Scientist: The target is a Bet v I/Major latex protein domain-containing protein from Arabidopsis.

Target sequence: MHVSKATRYIQGCDLLEGEWGKVGSILLWKLTFDGEPRVSKDRIEGIDVEKNVIQWRVLEGPLKKEYKSFLKTMKVSPKKGGTGSVVKWNMKYERIDEKVVHPERLLKFFVQVITEVDQYLLSED

Starting nanobody, numbered sequentially: QVQLQESGGGLVQAGGSLRLSCAASGRTSDVKLYGWFRQAPGKEREFVAAVIWAVGSTYNADSVKGRFTISRDNAKNTVSLQMNSLKPEDTAVYYCAAKDDYDSYTKGYAYWGQGTQVTVSS

Computed backbone of the complex, before any changes:
């Protein structure tokens, strides 16, 4: 179940420039969104290992057709009273115009993608 | 503008192998993805495989997974499709395609070759 869910949403991540887990590095994410294989080119813009925070800025991909700027921030915290983790997403974005919808469906998908990103950026260090 | 020229098609027996090649010329420096597509008589064109040019990473359609391998050669500016374990249902015109963005592996290709015929006999 775990493995199939992760495989279904993430097909891989390639390092295009820089080093894995370093600010300024450029990654190519291979994702499935709405049943479609897609690529997102992102730059790591922030890492705070003590607070388990990672930031990515979208440089190229489907989002850039609707958003002039799109910054994703993920924070991982321990669950109170048990095992496991709580993940929080924050998205800062600028729409190309007022007709563009706010990215609520995309937020739901990023929540689903979360375990693969955490493994690449936090556990590999 | 990007020009694409396929080669390597032909007649082959079922179970056999064939290697297609695609030479790219023109303004290729902006190309992000190359792909292979195919169209059998009376059917719609379908995606076969794609490669991300900068890193060589690939994606294959399920129908050819394990049998076909797309690859690229930076020095020669070519993309290849190695087709193994060929079946009569692989008979089609195969097209090389290219695009300038990463939006989708399977859609939005802007540049197309003329196609090369592959015929697999039983």
């Amino acid at each position: 179940m775990h493995v199939s869910k992760a495989t279904r949403y993430i097909q891989g991540c390639d390092l295009l420039e820089g080093e894995w887990g370093k600010v300024g590095s450029i990654l190519l994410w291979k994702l499935t969104f709405d049943g479609e294989p897609r690529v997102s080119k992102d730059r790591i813009e922030g890492i705070d290992v003590e607070k388990n925070v990672i930031q990515w800025r979208v440089l190229e991909g489907p989002l850039k057709k609707e958003y002039k700027s799109f910054l994703k921030t993920m924070k991982v915290s321990p669950k109170k009273g048990g095992t496991g983790s709580v993940v929080k997403w924050n998205m800062k974005y600028e729409r190309i115009d007022e007709k563009v919808v706010h990215p609520e469906r995309l937020l739901k998908f990023f929540v689903q993608v979360i375990t693969e990103v955490d493994q690449y950026l936090l556990s590999e260090d | 503008q990007v020009q694409l020229q396929e080669s390597g098609g032909g007649l082959v027996q079922a179970g056999g192998s064939l290697r297609l090649s695609c030479a790219a010329s023109g303004r290729t420096s902006d190309v992000k993805l190359y792909g292979w597509f195919r169209q059998a008589p009376g059917k719609e064109r379908e995606f076969v495989a794609a490669v991300i040019w900068a890193v060589g990473s690939t994606y294959n359609a399920d129908s050819v997974k394990g049998r076909f391998t797309i690859s690229r050669d930076n020095a020669k500016n070519t993309v290849s499709l190695q087709m193994n374990s060929l079946k009569p249902e692989d008979t089609a015109v195969y097209y090389c395609a290219a695009k300038d963005d990463y939006d989708s592996y399977t859609k939005g290709y802007a540049y197309w070759g003329q196609g090369t015929q592959v015929t697999v006999s039983s």

Colleague: Every structure and binding effect here is computed rather than measured.

Scientist: Is it true that giving the binder glycine in place of Tyr59, valine in place of Tyr102 and tyrosine in place of Ser104 would leave binding unaffected?

Colleague: No, predicted binding drops sharply. In the starting design, Tyr102 lies against the target's Leu28, Val39, Lys41 and Glu60, while Tyr59 touches target Pro37 and Ser104 hydrogen-bonds to that proline's backbone. The variant has no reliable pose. Losing two rings and crowding a small site could both hurt, but their effects cannot be separated.

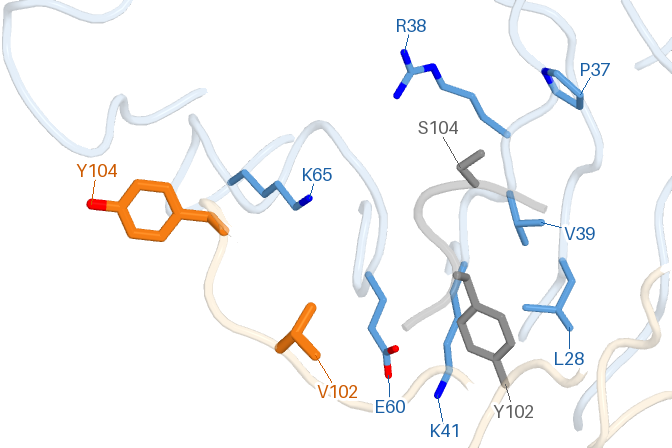
Valine in place of Tyr102 and tyrosine in place of Ser104, overlaid on the earlier pose near target Leu28, Pro37 and Val39, with old side chains gray, new ones orange and target residues blue. Only one of the repeated predictions is pictured each time, with dashes for its possible hydrogen bonds; the text goes by what most predictions agree on, which may be fewer bonds.

Scientist: True or false: relative to the starting design, asparagine in place of Tyr105 would favor binding.

Colleague: False; it is predicted to disfavor binding. The tyrosine rests on the target's Lys30, Pro37 and Val39, a largely nonpolar patch that a short polar amide probably covers poorly. The new contacts are uncertain.

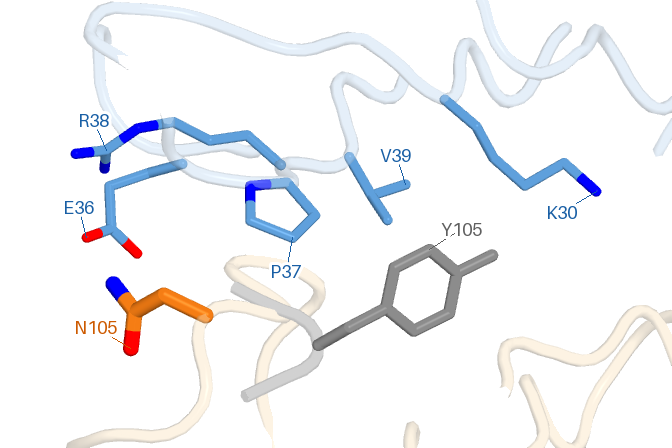
Asparagine in place of Tyr105, overlaid on the earlier pose near target Lys30, Pro37 and Val39.

Scientist: Estimate whether aspartate in place of Thr106 improves, impairs or maintains binding.

Colleague: It is predicted to impair binding severely. Threonine touches target Pro37, whereas the variant cannot be placed with confidence. The added negative charge may repel nearby target Glu36.

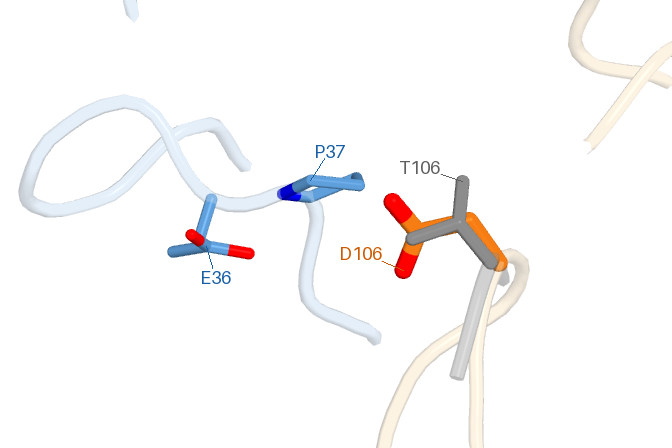
Aspartate in place of Thr106, beside target Glu36 and Pro37.

Scientist: Would you expect lysine in place of Tyr59 with arginine in place of Tyr102 to destabilise the complex?

Colleague: Yes, the complex is predicted to be far less stable. Binder Tyr59 rests on target Pro37, and binder Tyr102 covers target Leu28, Val39, Lys41 and Glu60. Flexible, positively charged side chains are probably poor substitutes for rings on these partly nonpolar surfaces. The variant's position on the target is uncertain, and neither replacement can be blamed alone.

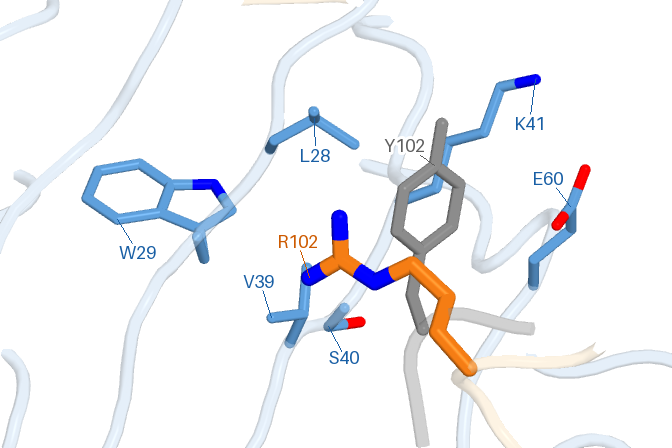
Arginine in place of Tyr102, overlaid on the earlier pose near target Leu28, Val39, Lys41 and Glu60.

Scientist: Is aspartate in place of Gly108 predicted to improve on the starting design?

Colleague: Yes, modelled binding improves, and this becomes the best design so far. The glycine, in the CDR3 loop, has no steady target contact, and aspartate only grazes target Lys65. Elsewhere, binder Val55 gains contact with target Leu28, binder Thr106 hydrogen-bonds to target Glu36, and binder Tyr105 trades target Lys30 for Arg38. Charge attraction or a subtly reshaped loop could explain the gain.

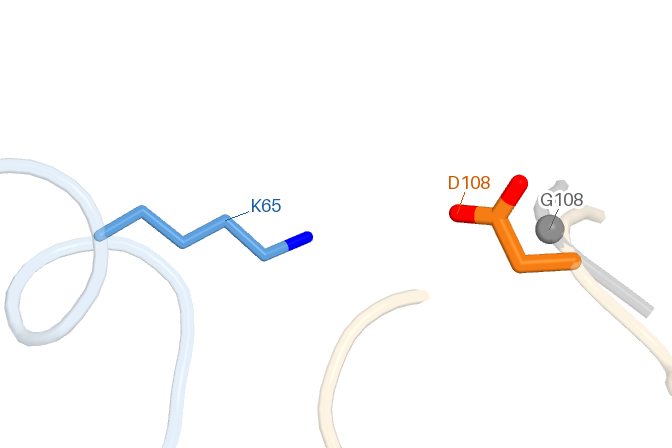
Aspartate in place of Gly108, with target Lys65.

Scientist: Tell me if glutamate in place of Asp103 compromises that design's binding.

Colleague: Yes, it is a large predicted step backward. Aspartate forms salt bridges with target Arg38 and Lys65, touches Pro62, and pairs its backbone with that of target Val39. Glutamate yields no dependable pose. Since the charge is unchanged, side-chain length seems to matter here.

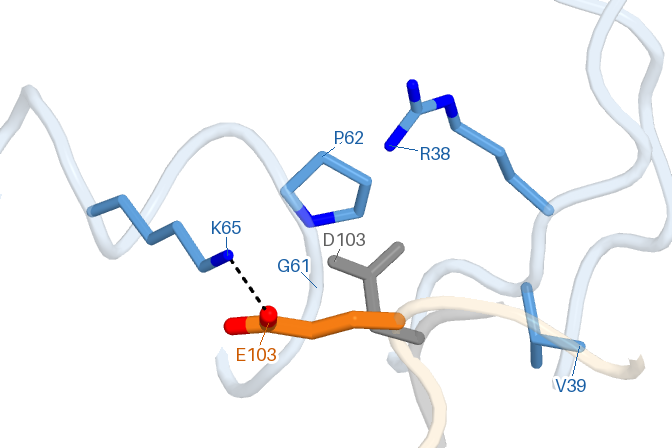
Glutamate in place of Asp103, among target Arg38, Pro62 and Lys65.

Scientist: Is it true that valine in place of Tyr102, on its own, would leave binding unaffected?

Colleague: No, predicted binding is badly compromised. The ring spans the target's Leu28, Val39 and Lys41. Valine is probably too short to cover that surface, and no convincing bound arrangement emerges.

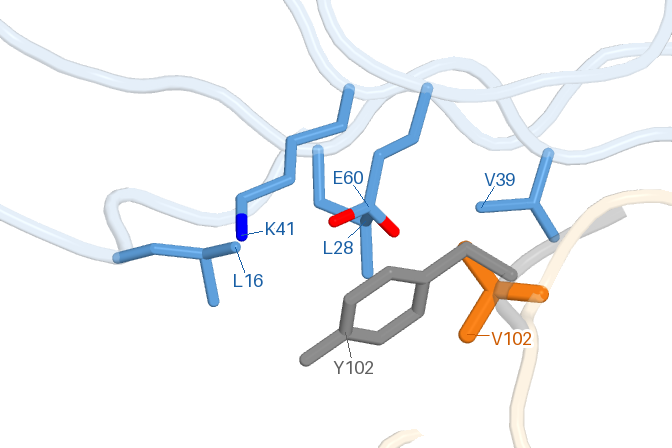
Valine in place of Tyr102, near target Leu28, Val39 and Lys41.

Scientist: True or false: leucine in place of Tyr102 would favor binding.

Colleague: False; computed binding again falls steeply, and the pose is unresolved. Leucine is longer than valine and still hydrophobic, so the same target patch appears to need something more particular, perhaps tyrosine's broad ring or its hydroxyl.

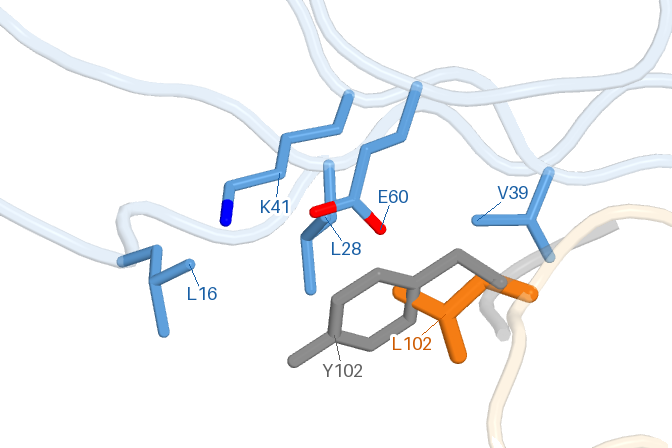
Leucine in place of Tyr102, near target Leu28, Val39 and Lys41.

Scientist: Estimate the effect on binding of lysine in place of Val55 with phenylalanine in place of Tyr105.

Colleague: The pair strongly impairs binding in the prediction. Lysine keeps valine's contacts with target Asp14 and Leu16 and bonds to the Leu15 backbone, but loses Leu28. Phenylalanine stays on target Pro37 and Val39, exchanging Arg38 for Lys30. Their neighbours suffer too: binder Tyr102 loses target Lys41, and binder Asp103 loses its bonds to target Arg38 and Val39. That disturbance may explain the drop, and either replacement could cause it.

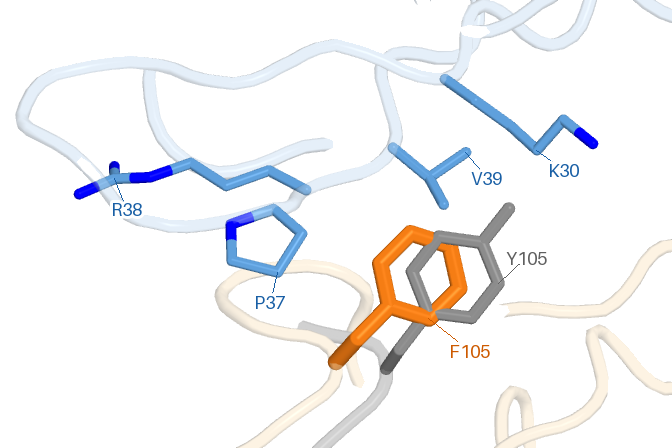
Phenylalanine in place of Tyr105, with target Lys30, Pro37, Arg38 and Val39.

Scientist: Would you expect arginine in place of both Ser57 and Thr106 to destabilise the complex?

Colleague: Yes, I expect a less stable complex. Hydrogen bonds become salt bridges, from position 57 to target Asp14 and from 106 to target Glu36, and binder Asp101 gains a bridge to target Lys65. However, binder Tyr59 leaves target Pro37, while binder Tyr105 loses its backbone bond to that proline and its contact with target Arg38. The extra charge pairs apparently do not repay the poorer fit.

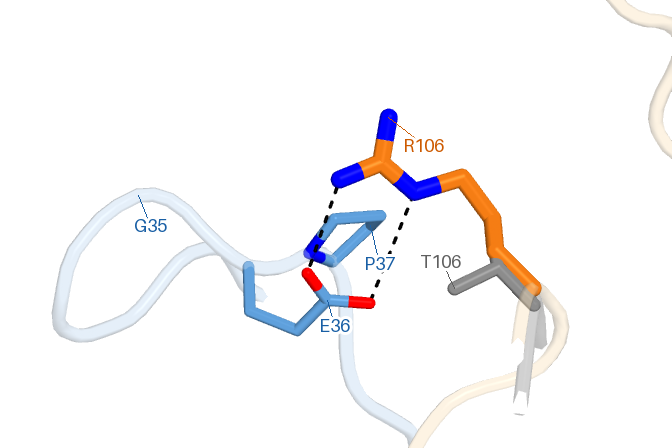
Arginine in place of Thr106, beside target Glu36 and Pro37.

Scientist: Is a variant with methionine in place of Asp103 and histidine in place of Thr106 an improvement on the best design so far?

Colleague: No, the predicted setback is large, with no trustworthy pose. Methionine cannot reproduce the salt bridges to target Arg38 and Lys65, and histidine may fit poorly where threonine meets target Glu36 and Pro37. Either could be responsible.

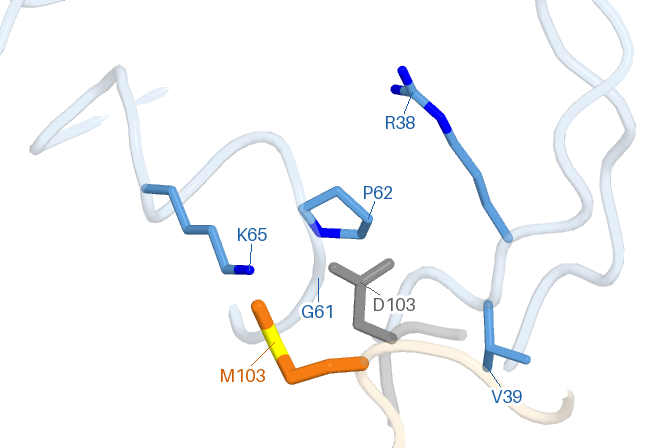
Methionine in place of Asp103, among target Arg38, Pro62 and Lys65.

Scientist: Tell me if tyrosine in place of Ser57, methionine in place of Asp103 and phenylalanine in place of Tyr105 together compromise binding.

Colleague: Yes, the variant is predicted to be far worse, and its placement is uncertain. It removes the charge facing target Arg38 and Lys65, puts a bulky ring where serine bonds to target Asp14, and strips the hydroxyl from binder position 105. The lost charge is a plausible cause, though this round does not isolate it.

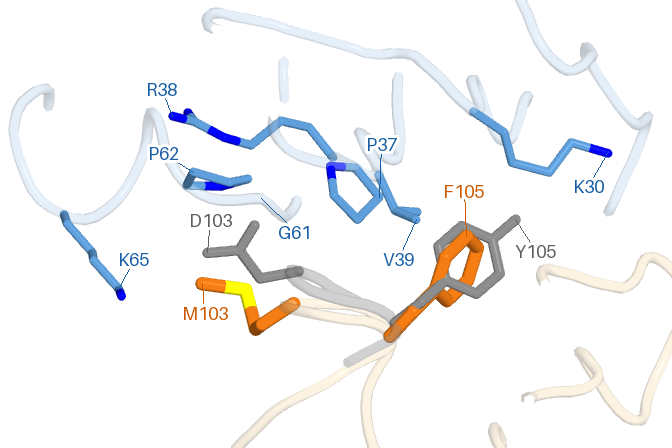
Methionine in place of Asp103 and phenylalanine in place of Tyr105, near target Pro37, Arg38 and Lys65.

Scientist: Is it true that glycine in place of Ser104 would leave binding unaffected?

Colleague: No, modelled binding suffers greatly. Serine hydrogen-bonds to target Glu36, while glycine merely brushes that stretch. Binder Asp103 also loses its backbone bond to target Val39, and binder Lys107 its salt bridge to target Glu36. Glycine's flexibility may loosen the whole loop.

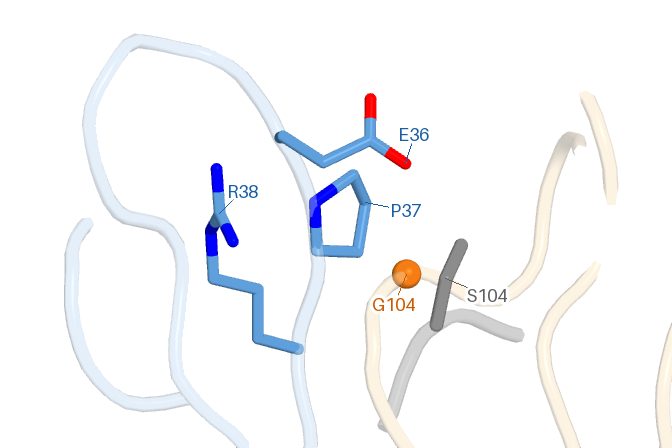
Glycine in place of Ser104, beside target Glu36, Pro37 and Arg38.

Scientist: True or false: threonine in place of Val55 would favor binding.

Colleague: False; predicted binding is essentially unaffected. The similarly shaped threonine gives up contact with target Leu16 and Leu28 but hydrogen-bonds to Asp14, apparently an even trade. Valine stays.

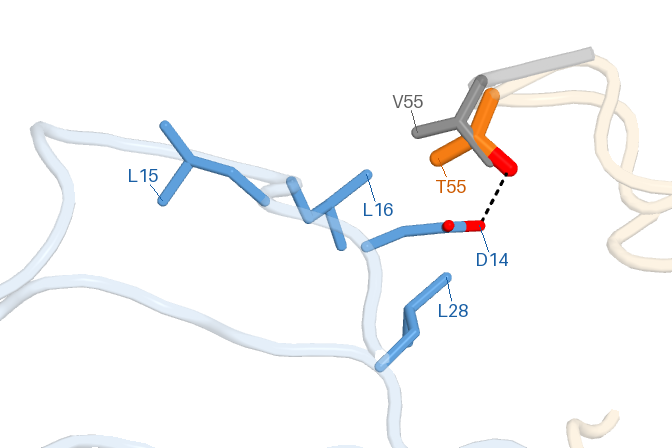
Threonine in place of Val55, near target Asp14, Leu16 and Leu28.

Scientist: Estimate how binding responds to arginine in place of Lys99 with leucine in place of Tyr105.

Colleague: It improves, according to the prediction, and both are carried forward. Leucine preserves tyrosine's contacts with target Pro37, Arg38 and Val39, including the backbone bond to Pro37, so a ring seems dispensable here. Neither residue at binder position 99 steadily touches the target. The backbone of binder Thr58 gains a bond to target Lys30, yet binder Asp103 loses its bonds to target Arg38 and Val39, and binder Thr106 its bond to target Glu36. These contacts do not clearly explain the gain, and neither replacement earns sole credit.

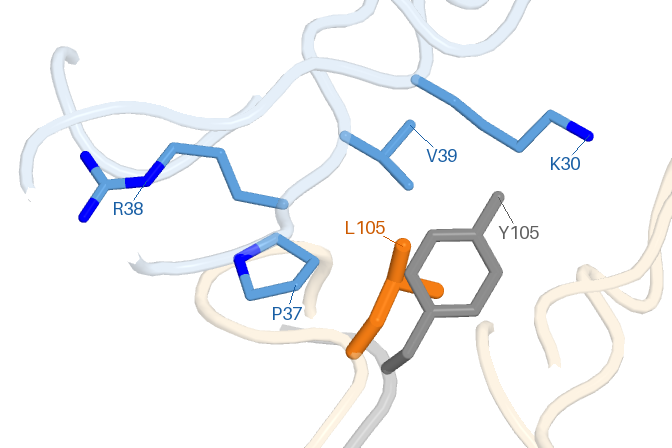
Leucine in place of Tyr105, against target Pro37, Arg38 and Val39.

Scientist: Would you expect isoleucine in place of Leu33, leucine in place of Ile52 and aspartate in place of Thr58 to destabilise the complex?

Colleague: No, it is expected to be more stable, so all three join the best design so far. In CDR2, Leu52 adds target Leu28 to the existing contacts with Lys30 and Val39. Binder position 33 still only skims target Val39, and position 58 keeps its backbone bond to target Lys30, which binder Ser57 now bonds to as well. Binder Asp103 regains its bonds to target Arg38 and Val39, while binder Tyr102 loses a backbone bond to that valine and Leu105 loses contact with that arginine. A snugger CDR2 may be the reason, but the credit belongs to the set.

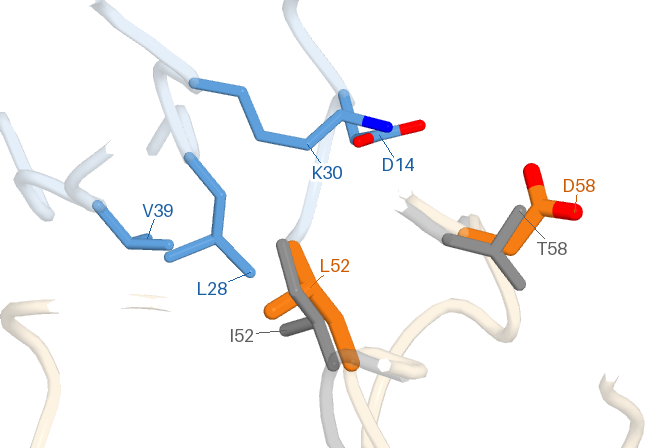
Leucine in place of Ile52 and aspartate in place of Thr58, near target Leu28, Lys30 and Val39.

Scientist: Is a variant with histidine in place of Ser57, glutamate in place of Asp58 and tyrosine in place of Lys107 predicted to be an improvement on the best design so far?

Colleague: No, the computed complex is much less stable. Histidine still bonds to target Asp14, but positions 57 and 58 both release target Lys30. Tyrosine touches target Glu36 without lysine's salt bridge, and that glutamate gains a hydrogen bond from binder Thr106 while losing the one from Ser104. Binder Leu52 and Tyr59 also lose target Leu28 and Gln11, respectively. The damage seems spread across both loops.

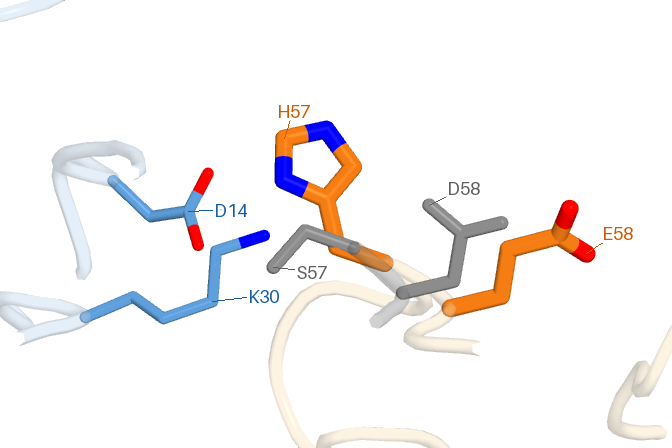
Histidine in place of Ser57 and glutamate in place of Asp58, with target Asp14 and Lys30.

Scientist: Tell me if serine in place of Asp58 compromises binding.

Colleague: No, the predictions are roughly equal, and aspartate stays. Both residues bond to target Lys30 through their backbone, which probably explains the tolerance.

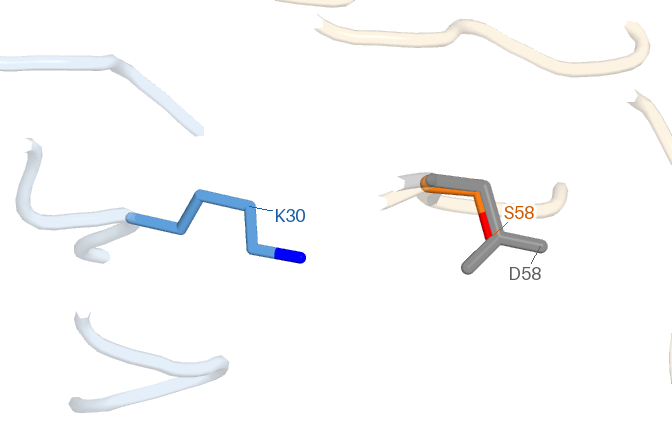
Serine in place of Asp58, beside target Lys30.

Scientist: Which design is best overall?

Colleague: The one carrying Ile33, Leu52, Asp58, Arg99, Leu105 and Asp108. It is predicted to bind far better than the start, although confidence in its interface is only moderate and binder Arg99 sits near the like-charged target Lys65.

Final sequence: QVQLQESGGGLVQAGGSLRLSCAASGRTSDVKIYGWFRQAPGKEREFVAAVLWAVGSDYNADSVKGRFTISRDNAKNTVSLQMNSLKPEDTAVYYCAARDDYDSLTKDYAYWGQGTQVTVSS

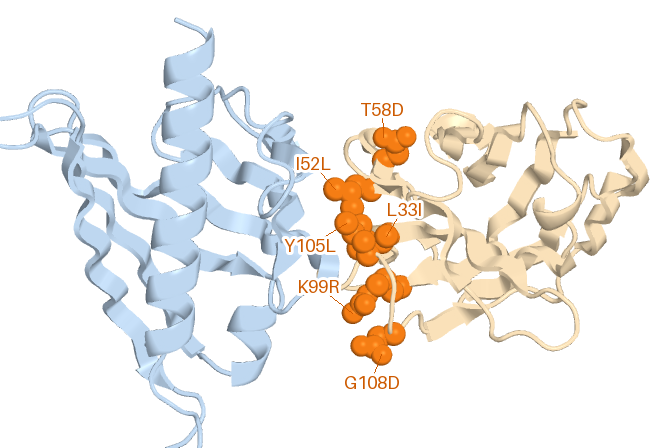
The final complex, with the target pale blue, the binder pale orange and side chains that differ from the start as orange spheres.

Scientist: What does this target want from a binder?

Colleague: The predictions favor a CDR3 fitted closely along the target strand from Glu36 to Lys41. On the binder, that means tyrosine at 102 over target Leu28 and Val39, and a short acid at 103 for target Arg38 and Lys65. Binder Ser104 and Lys107 engage target Glu36, while a sizeable hydrophobic residue at 105 and threonine at 106 cover target Pro37. Aspartate at 108 helps from the edge.

In CDR2, they favor leucine at 52 for packing, valine or threonine at 55, a small hydrogen-bonding serine at 57 for target Asp14 and Lys30, and a backbone bond from 58 to that lysine. They argue against valine or leucine at 102, a longer acid at 103, glycine at 104, asparagine at 105 and aspartate at 106, and against adding salt bridges at the expense of existing packing and backbone bonds.